Side-chain swaps in a minibinder for a PilZ domain protein

The starting design was a 91-residue helical minibinder set against a PilZ domain-containing protein from an unclassified Novosphingobium. All structures and binding changes here came from a model's predictions, not from measurements.

Target: MQPRQETRSPILWRVQVRAENGLRSFGHMIDLSAGGCCIEAEDKPPRIKSRILVRPDGLDGFAAQVQWVRGRQFGAAFDRPIYGPVLDHFVRKHAALAPYVSLGALG

Starting binder: MSERERRIREHLIMFLEFLRDSMESEEAYELAVRRVLEARNVREAIRAALVHFHGVGIKFEDLVEIFSEALGIPKEEMREVLREAEEEARQ

Predicted structure:
């Protein structure tokens, strides 16, 4: 009996995603945990199971593997869990106040 | 060694584990861990870990907040230690 789900913190944090072939793409991280994240791609998401570097604005990035793709959204699992104090800080700093993704407003 | 110092060193080791993939080698990671464990005092342990903070590109201001909160050290003291680590990393 495991009713809950991981509590997801709604966030909005612009990211660059770098594929193994060096191709860069952009999106917004909309969900973050110690073990992974959900990203809404601006364009085409990376292929499932591919390895990527997730580079949020202000950080060099996290090595990850794409776990699932659905439309423009994809989930990635980090190779190493994020150190808790770092996670807590950036979840607070990038907390989304509205569920509406603001990238349409910016661009 | 006090309980506080032990907790601080544990936090610093967890931070180094987070940086592990960004470090130049497994040997560099192991050396950093050893330096944290062998440091003579808390300030030196903090410096030993935080010279590597550029490995993930976290901004100075964010690091002050993160570690002040995590380690229970006043922000101004944390700034001093981080400046020292930044200067050491440039050598």
């Amino acid at each position: 009996m495991q009713p809950r789900q991981e509590t997801r913190s709604p966030i909005l944090w612009r990211v660059q995603v770098r594929a193994e072939n060096g191709l860069r793409s952009f999106g917004h991280m909309i969900d973050l945990s110690a073990g992974g994240c959900c990203i809404e791609a601006e364009d085409k998401p990376p292929r499932i199971k591919s390895r990527i570097l997730v580079r949020p604005d202000g950080l060099d990035g996290f090595a990850a593997q794409v776990q699932w793709v659905r439309g423009r959204q994809f989930g990635a699992a980090f190779d190493r869990p994020i150190y808790g104090p770092v996670l807590d800080h950036f979840v607070r700093k990038h907390a989304a106040l509205a569920p509406y993704v603001s990238l349409g407003a910016l661009g | 060694m006090s309980e506080r110092e032990r907790r601080i060193r544990e936090h610093l080791i967890m931070f180094l584990e987070f940086l592990r993939d960004s470090m130049e080698s497994e040997e560099a990671y192991e050396l950093a861990v050893r330096r944290v464990l062998e440091a003579r005092n808390v300030r030196e342990a903090i410096r030993a870990a935080l010279v590597h903070f550029h490995g993930v590109g976290i901004k100075f201001e964010d690091l002050v907040e993160i570690f002040s909160e995590a380690l229970g050290i006043p922000k101004e003291e944390m700034r001093e230690v981080l400046r020292e680590a930044e200067e050491e990393a440039r050598q």

The binder's first helix lay over target Tyr83, meeting it with His11, Met14, Phe15 and Phe18, while binder Asp21 paired with target Arg80. The fourth helix and the loop before it covered a target helix bearing Pro85, Val86, His89, Phe90 and Lys93. Each trial began from the best design so far, called the parent.

Trial 1 swapped binder Phe18 to Trp and gave a better predicted binder. Both rings reached from the first helix to target Phe62, Ile82, Tyr83 and Val86, so the larger indole probably filled the same hydrophobic patch more fully. Trp18 was kept.

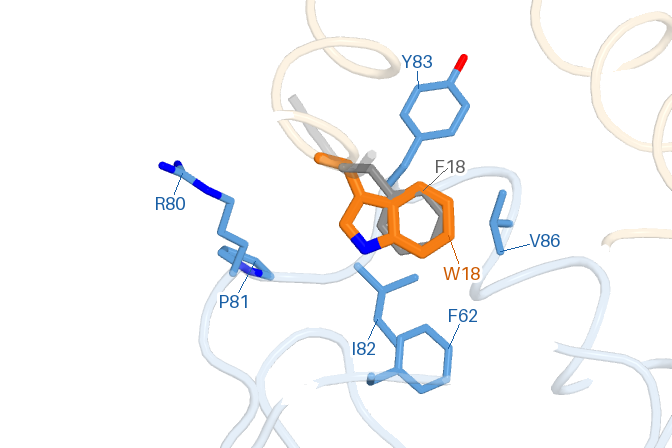
Phe18 to Trp among target Phe62, Ile82, Tyr83 and Val86, with the old side chain gray, the new one orange and target residues blue. Each close-up shows one of several predicted models, with close polar atoms joined by dashes; only those that persist from model to model count as bonds in the text.

Trial 2 combined binder His11 to Glu, Glu17 to Asp and Lys59 to Pro, and was predicted to be beneficial. Glu11 hydrogen-bonded to target Tyr83 as histidine had, and added a backbone hydrogen bond. Asp17 formed a salt bridge with target Arg80, which Glu17 had only grazed, while Pro59 in the loop brushed target Gly58 and Leu59. No single swap could be credited, and all three passed into the parent.

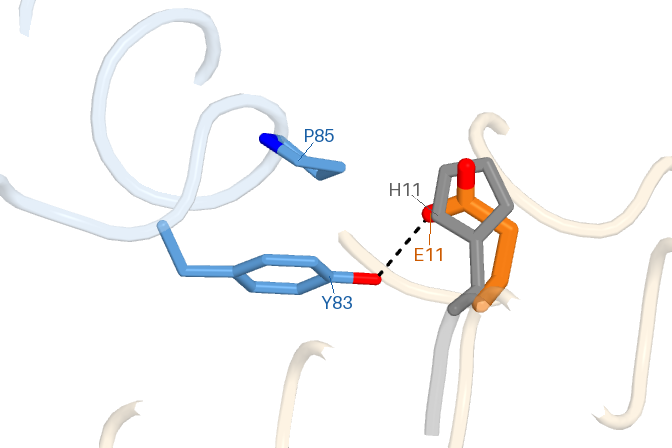
His11 to Glu beside target Tyr83 and Pro85.

In trial 3, binder Ile58 to Arg made binding far less likely, by the model. Isoleucine had rested against target Val86 and Phe90, whereas arginine only skimmed Gly58 and Asp60. The loop apparently lost a hydrophobic anchor without gaining a salt bridge.

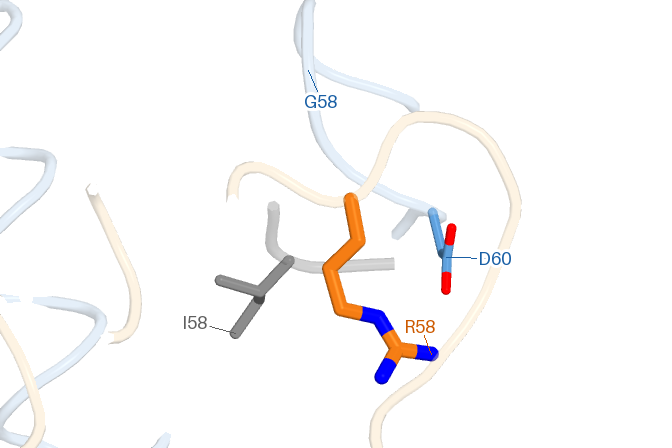
Ile58 to Arg near target Gly58 and Asp60, with the old binder overlaid on the new pose.

Trial 4, with binder Glu11 to Asp, Val56 to Leu and Ile66 to Leu, produced a poorer predicted binder. Asp11 kept a hydrogen bond to target Tyr83 but lost the backbone one, and Leu56 on the third helix retained valine's contacts. Leu66 still met target Pro85 and His89 but missed Val86. Even conservative swaps change reach and shape, though their effects could not be separated here.

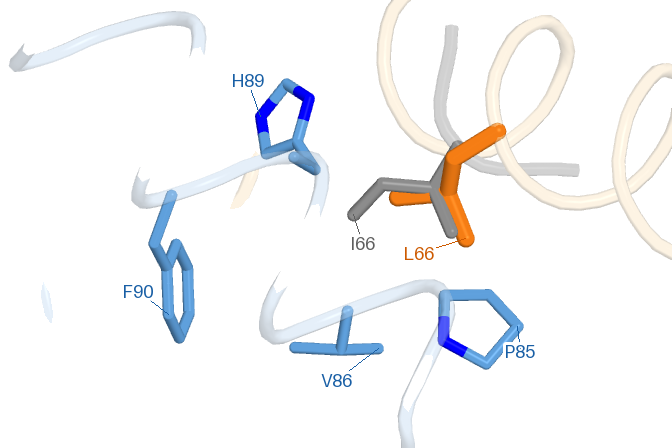
Ile66 to Leu facing target Pro85, Val86, His89 and Phe90.

Trial 5 changed binder Ile66 to Trp, which was predicted to be strongly deleterious. Isoleucine had fitted against target Pro85, Val86 and His89, and the model could not place the variant reliably. Tryptophan may simply have been too bulky between the two helices.

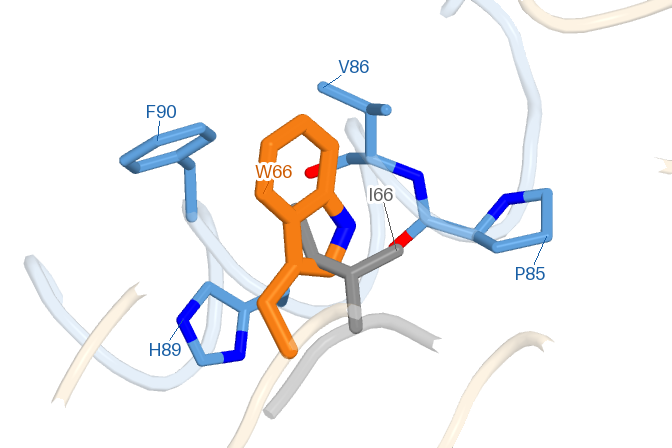
Ile66 to Trp with target Pro85, Val86, His89 and Phe90.

Trial 6 brought together binder Glu11 to Leu, Met14 to Arg and Phe67 to Leu, yielding a far poorer predicted binder. All three original residues had touched target Tyr83, and none of the replacements held a steady contact. Binder Asp21 also lost its bridge to target Arg80. Stripping the tyrosine of several partners at once was a plausible cause.

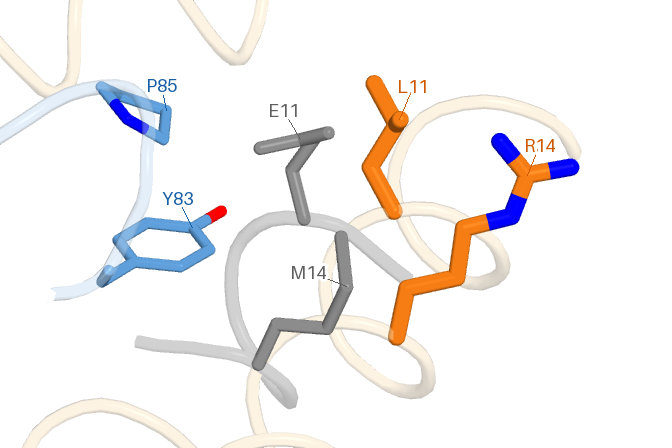
Glu11 to Leu and Met14 to Arg near target Tyr83 and Pro85.

With binder Trp18 to Tyr in trial 7, the design was much less likely to bind, by the model. Tyrosine still reached target Ile82, Tyr83 and Val86, but not Phe62 or Arg80. As phenylalanine had also trailed tryptophan, this patch seemed to favor the larger ring, and a hydroxyl may have suited it poorly.

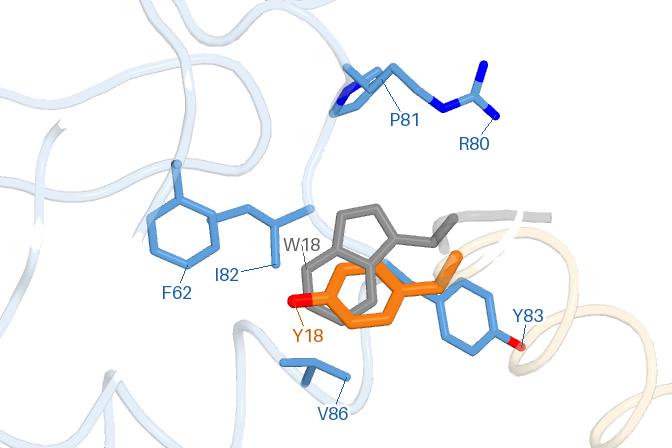
Trp18 to Tyr among target Phe62, Arg80, Ile82, Tyr83 and Val86.

Trial 8, binder Phe15 to Tyr, was predicted to be roughly neutral. Either ring lay against target Tyr83, suggesting there was room for a hydroxyl at this position. The parent kept Phe15.

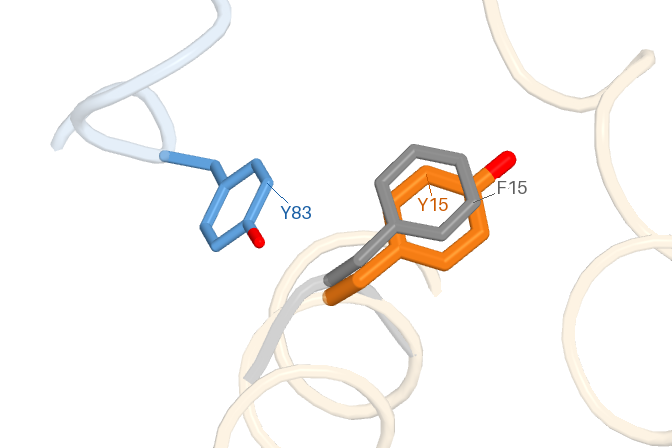
Phe15 to Tyr next to target Tyr83.

Trial 9 swapped binder Glu11 to Trp and gave a much poorer predicted binder. The hydrogen bonds to target Tyr83 gave way to glancing contact with it and Pro85, and binder Asp17 lost its bridge to target Arg80. A large ring apparently could not replace those polar contacts.

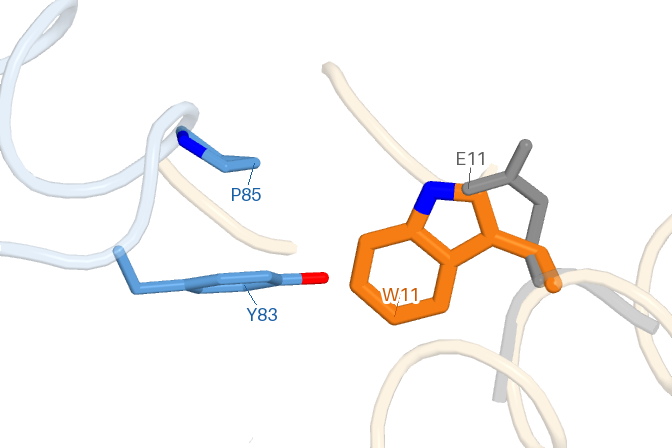
Trp replacing Glu11 near target Tyr83 and Pro85, with the old binder overlaid on the new pose.

Binder Glu11 to Arg, in trial 10, was predicted to be deleterious. Arginine hardly reached target Tyr83, and both hydrogen bonds disappeared, as did the bridge from binder Asp17 to target Arg80. Glutamate's side chain accepts hydrogen bonds while arginine's donates them, which may explain why being long and polar was not enough.

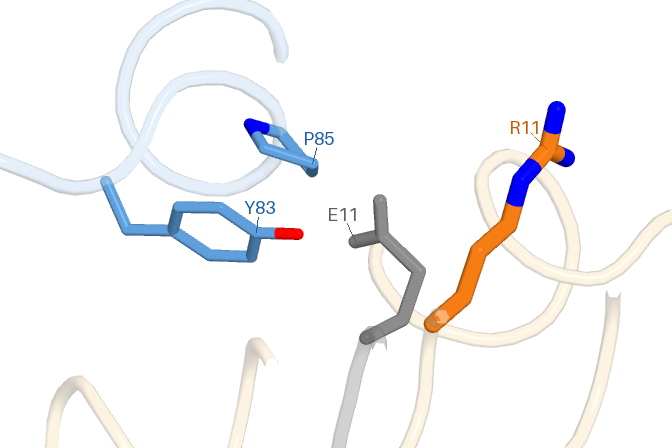
Glu11 to Arg beside target Tyr83 and Pro85.

Trial 11 changed binder Phe15 to Asp, and the model rated binding far less likely. Aspartate gained a hydrogen bond to target Tyr83 but gave up the ring packing, and nearby binder Trp18 lost target Phe62, Arg80 and Ile82. Since tyrosine had been tolerated, the aromatic surface was probably what mattered.

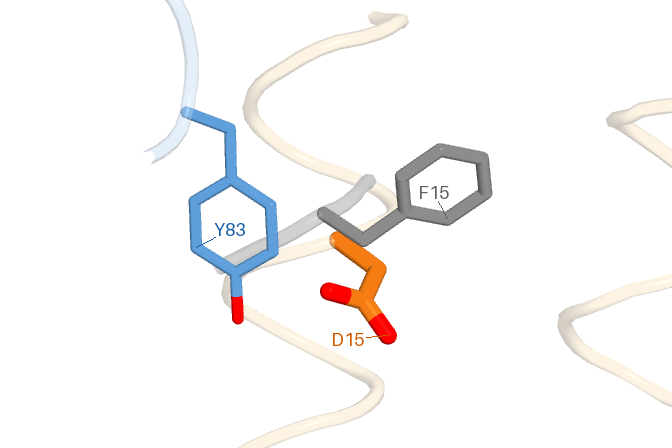
Phe15 to Asp next to target Tyr83.

In trial 12, binder Leu19 to Phe, Glu65 to Asp and Glu69 to Asp left predicted binding about the same. Position 19 made no lasting target contact either way. On the fourth helix, Asp65 still leaned on target His89, while the shorter Asp69 lost a salt bridge to target Arg92. That bridge seemed dispensable, at least in this combination. None of the swaps was kept.

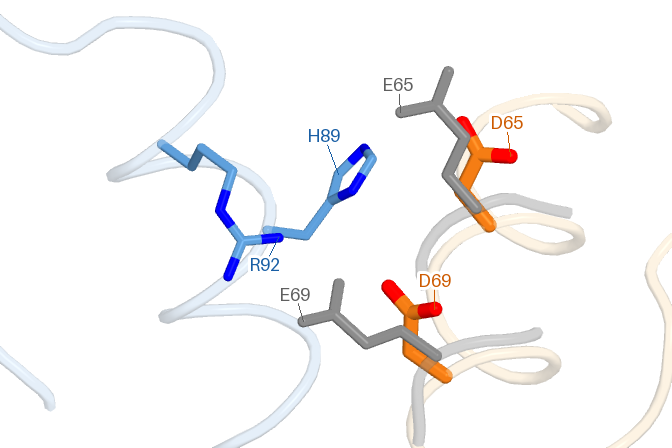
Glu65 to Asp and Glu69 to Asp opposite target His89 and Arg92.

Trial 13 swapped binder His52 to Tyr, making a better predicted binder. Neither side chain at this third-helix position steadily touched the target, so direct contacts did not explain the gain. Elsewhere, binder Trp18 and Gly57 gained hydrogen bonds to the backbones of target Pro81 and Asp60, respectively, while binder Met14 and Trp18 shed some packing. The binder may have settled a little differently. Tyr52 joined the parent.

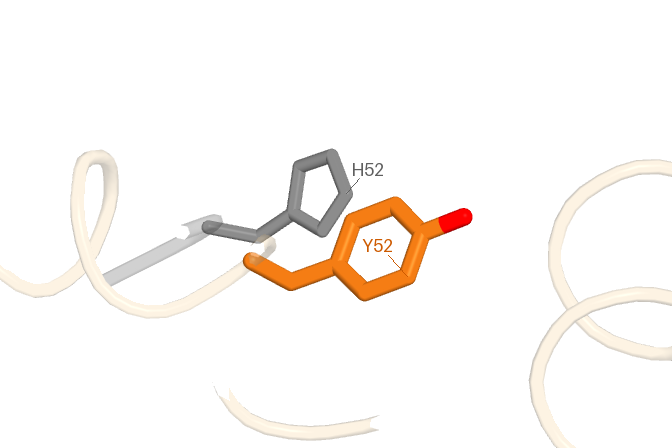
His52 to Tyr, with no target residue near enough to draw.

Trial 14, binder Ile66 to His, was predicted to be highly deleterious. The variant had no dependable pose to compare with isoleucine's fit against target Pro85, Val86 and His89. Together with the tryptophan result, this suggested a preference for a compact aliphatic side chain.

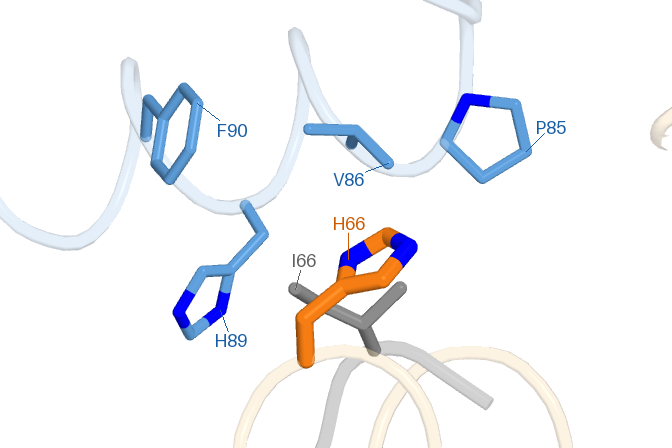
Ile66 to His with target Pro85, Val86, His89 and Phe90.

Trial 15 combined binder Glu11 to Gly, Asp21 to Asn and Ala70 to Asn, for a far poorer predicted binder. Gly11 let go of target Tyr83, and uncharged Asn21 could not keep the salt bridge to target Arg80. Asn70 touched target Pro85 as alanine had. Either loss could have contributed, as could glycine's tendency to loosen a helix.

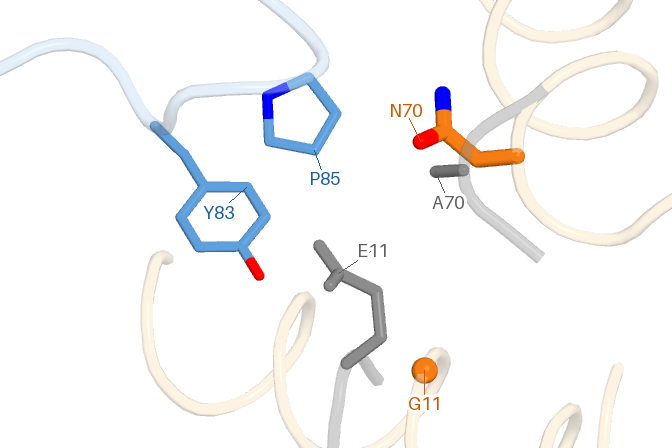
Glu11 to Gly and Ala70 to Asn near target Tyr83 and Pro85.

Trial 16 repeated binder Glu11 to Arg on the parent carrying Tyr52, and binding became much less likely, by the model. Glutamate had packed against target Tyr83 and hydrogen-bonded to it, but arginine found no stable partner. Binder Trp18 also lost target Val86. The mismatch seemed to persist across both parents.

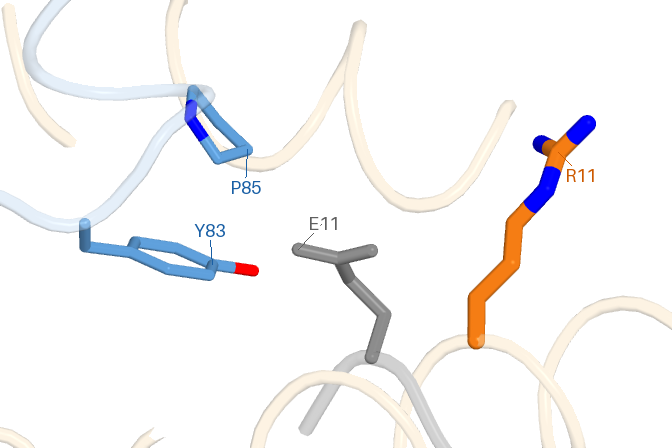
Glu11 to Arg in the Tyr52 parent, beside target Tyr83 and Pro85.

The best design came from trial 13 and was a far better predicted binder than the start. It carried His11 to Glu, Glu17 to Asp, Phe18 to Trp, His52 to Tyr and Lys59 to Pro.

Final binder: MSERERRIREELIMFLDWLRDSMESEEAYELAVRRVLEARNVREAIRAALVYFHGVGIPFEDLVEIFSEALGIPKEEMREVLREAEEEARQ

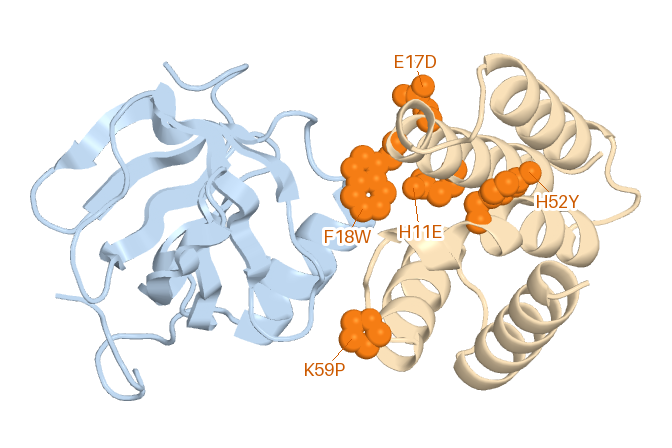
The final complex, with the target pale blue, the binder pale orange and side chains that differ from the start as orange spheres.

Overall, the predictions favored surrounding target Tyr83 with a hydrogen-bonding glutamate at binder position 11, Phe or Tyr at 15 and tryptophan at 18, with Phe67 alongside. Against the target helix bearing Val86, they favored isoleucine at binder positions 58 and 66, and away from the interface, tyrosine at 52. Binder Asp21 and Asp62 paired with target Arg80 and Lys93, though neither was tested alone. The swaps to avoid, by the model, were those putting a charge at 15 or 58, a ring at 66, a smaller ring at 18, or a bulky or positive side chain at 11.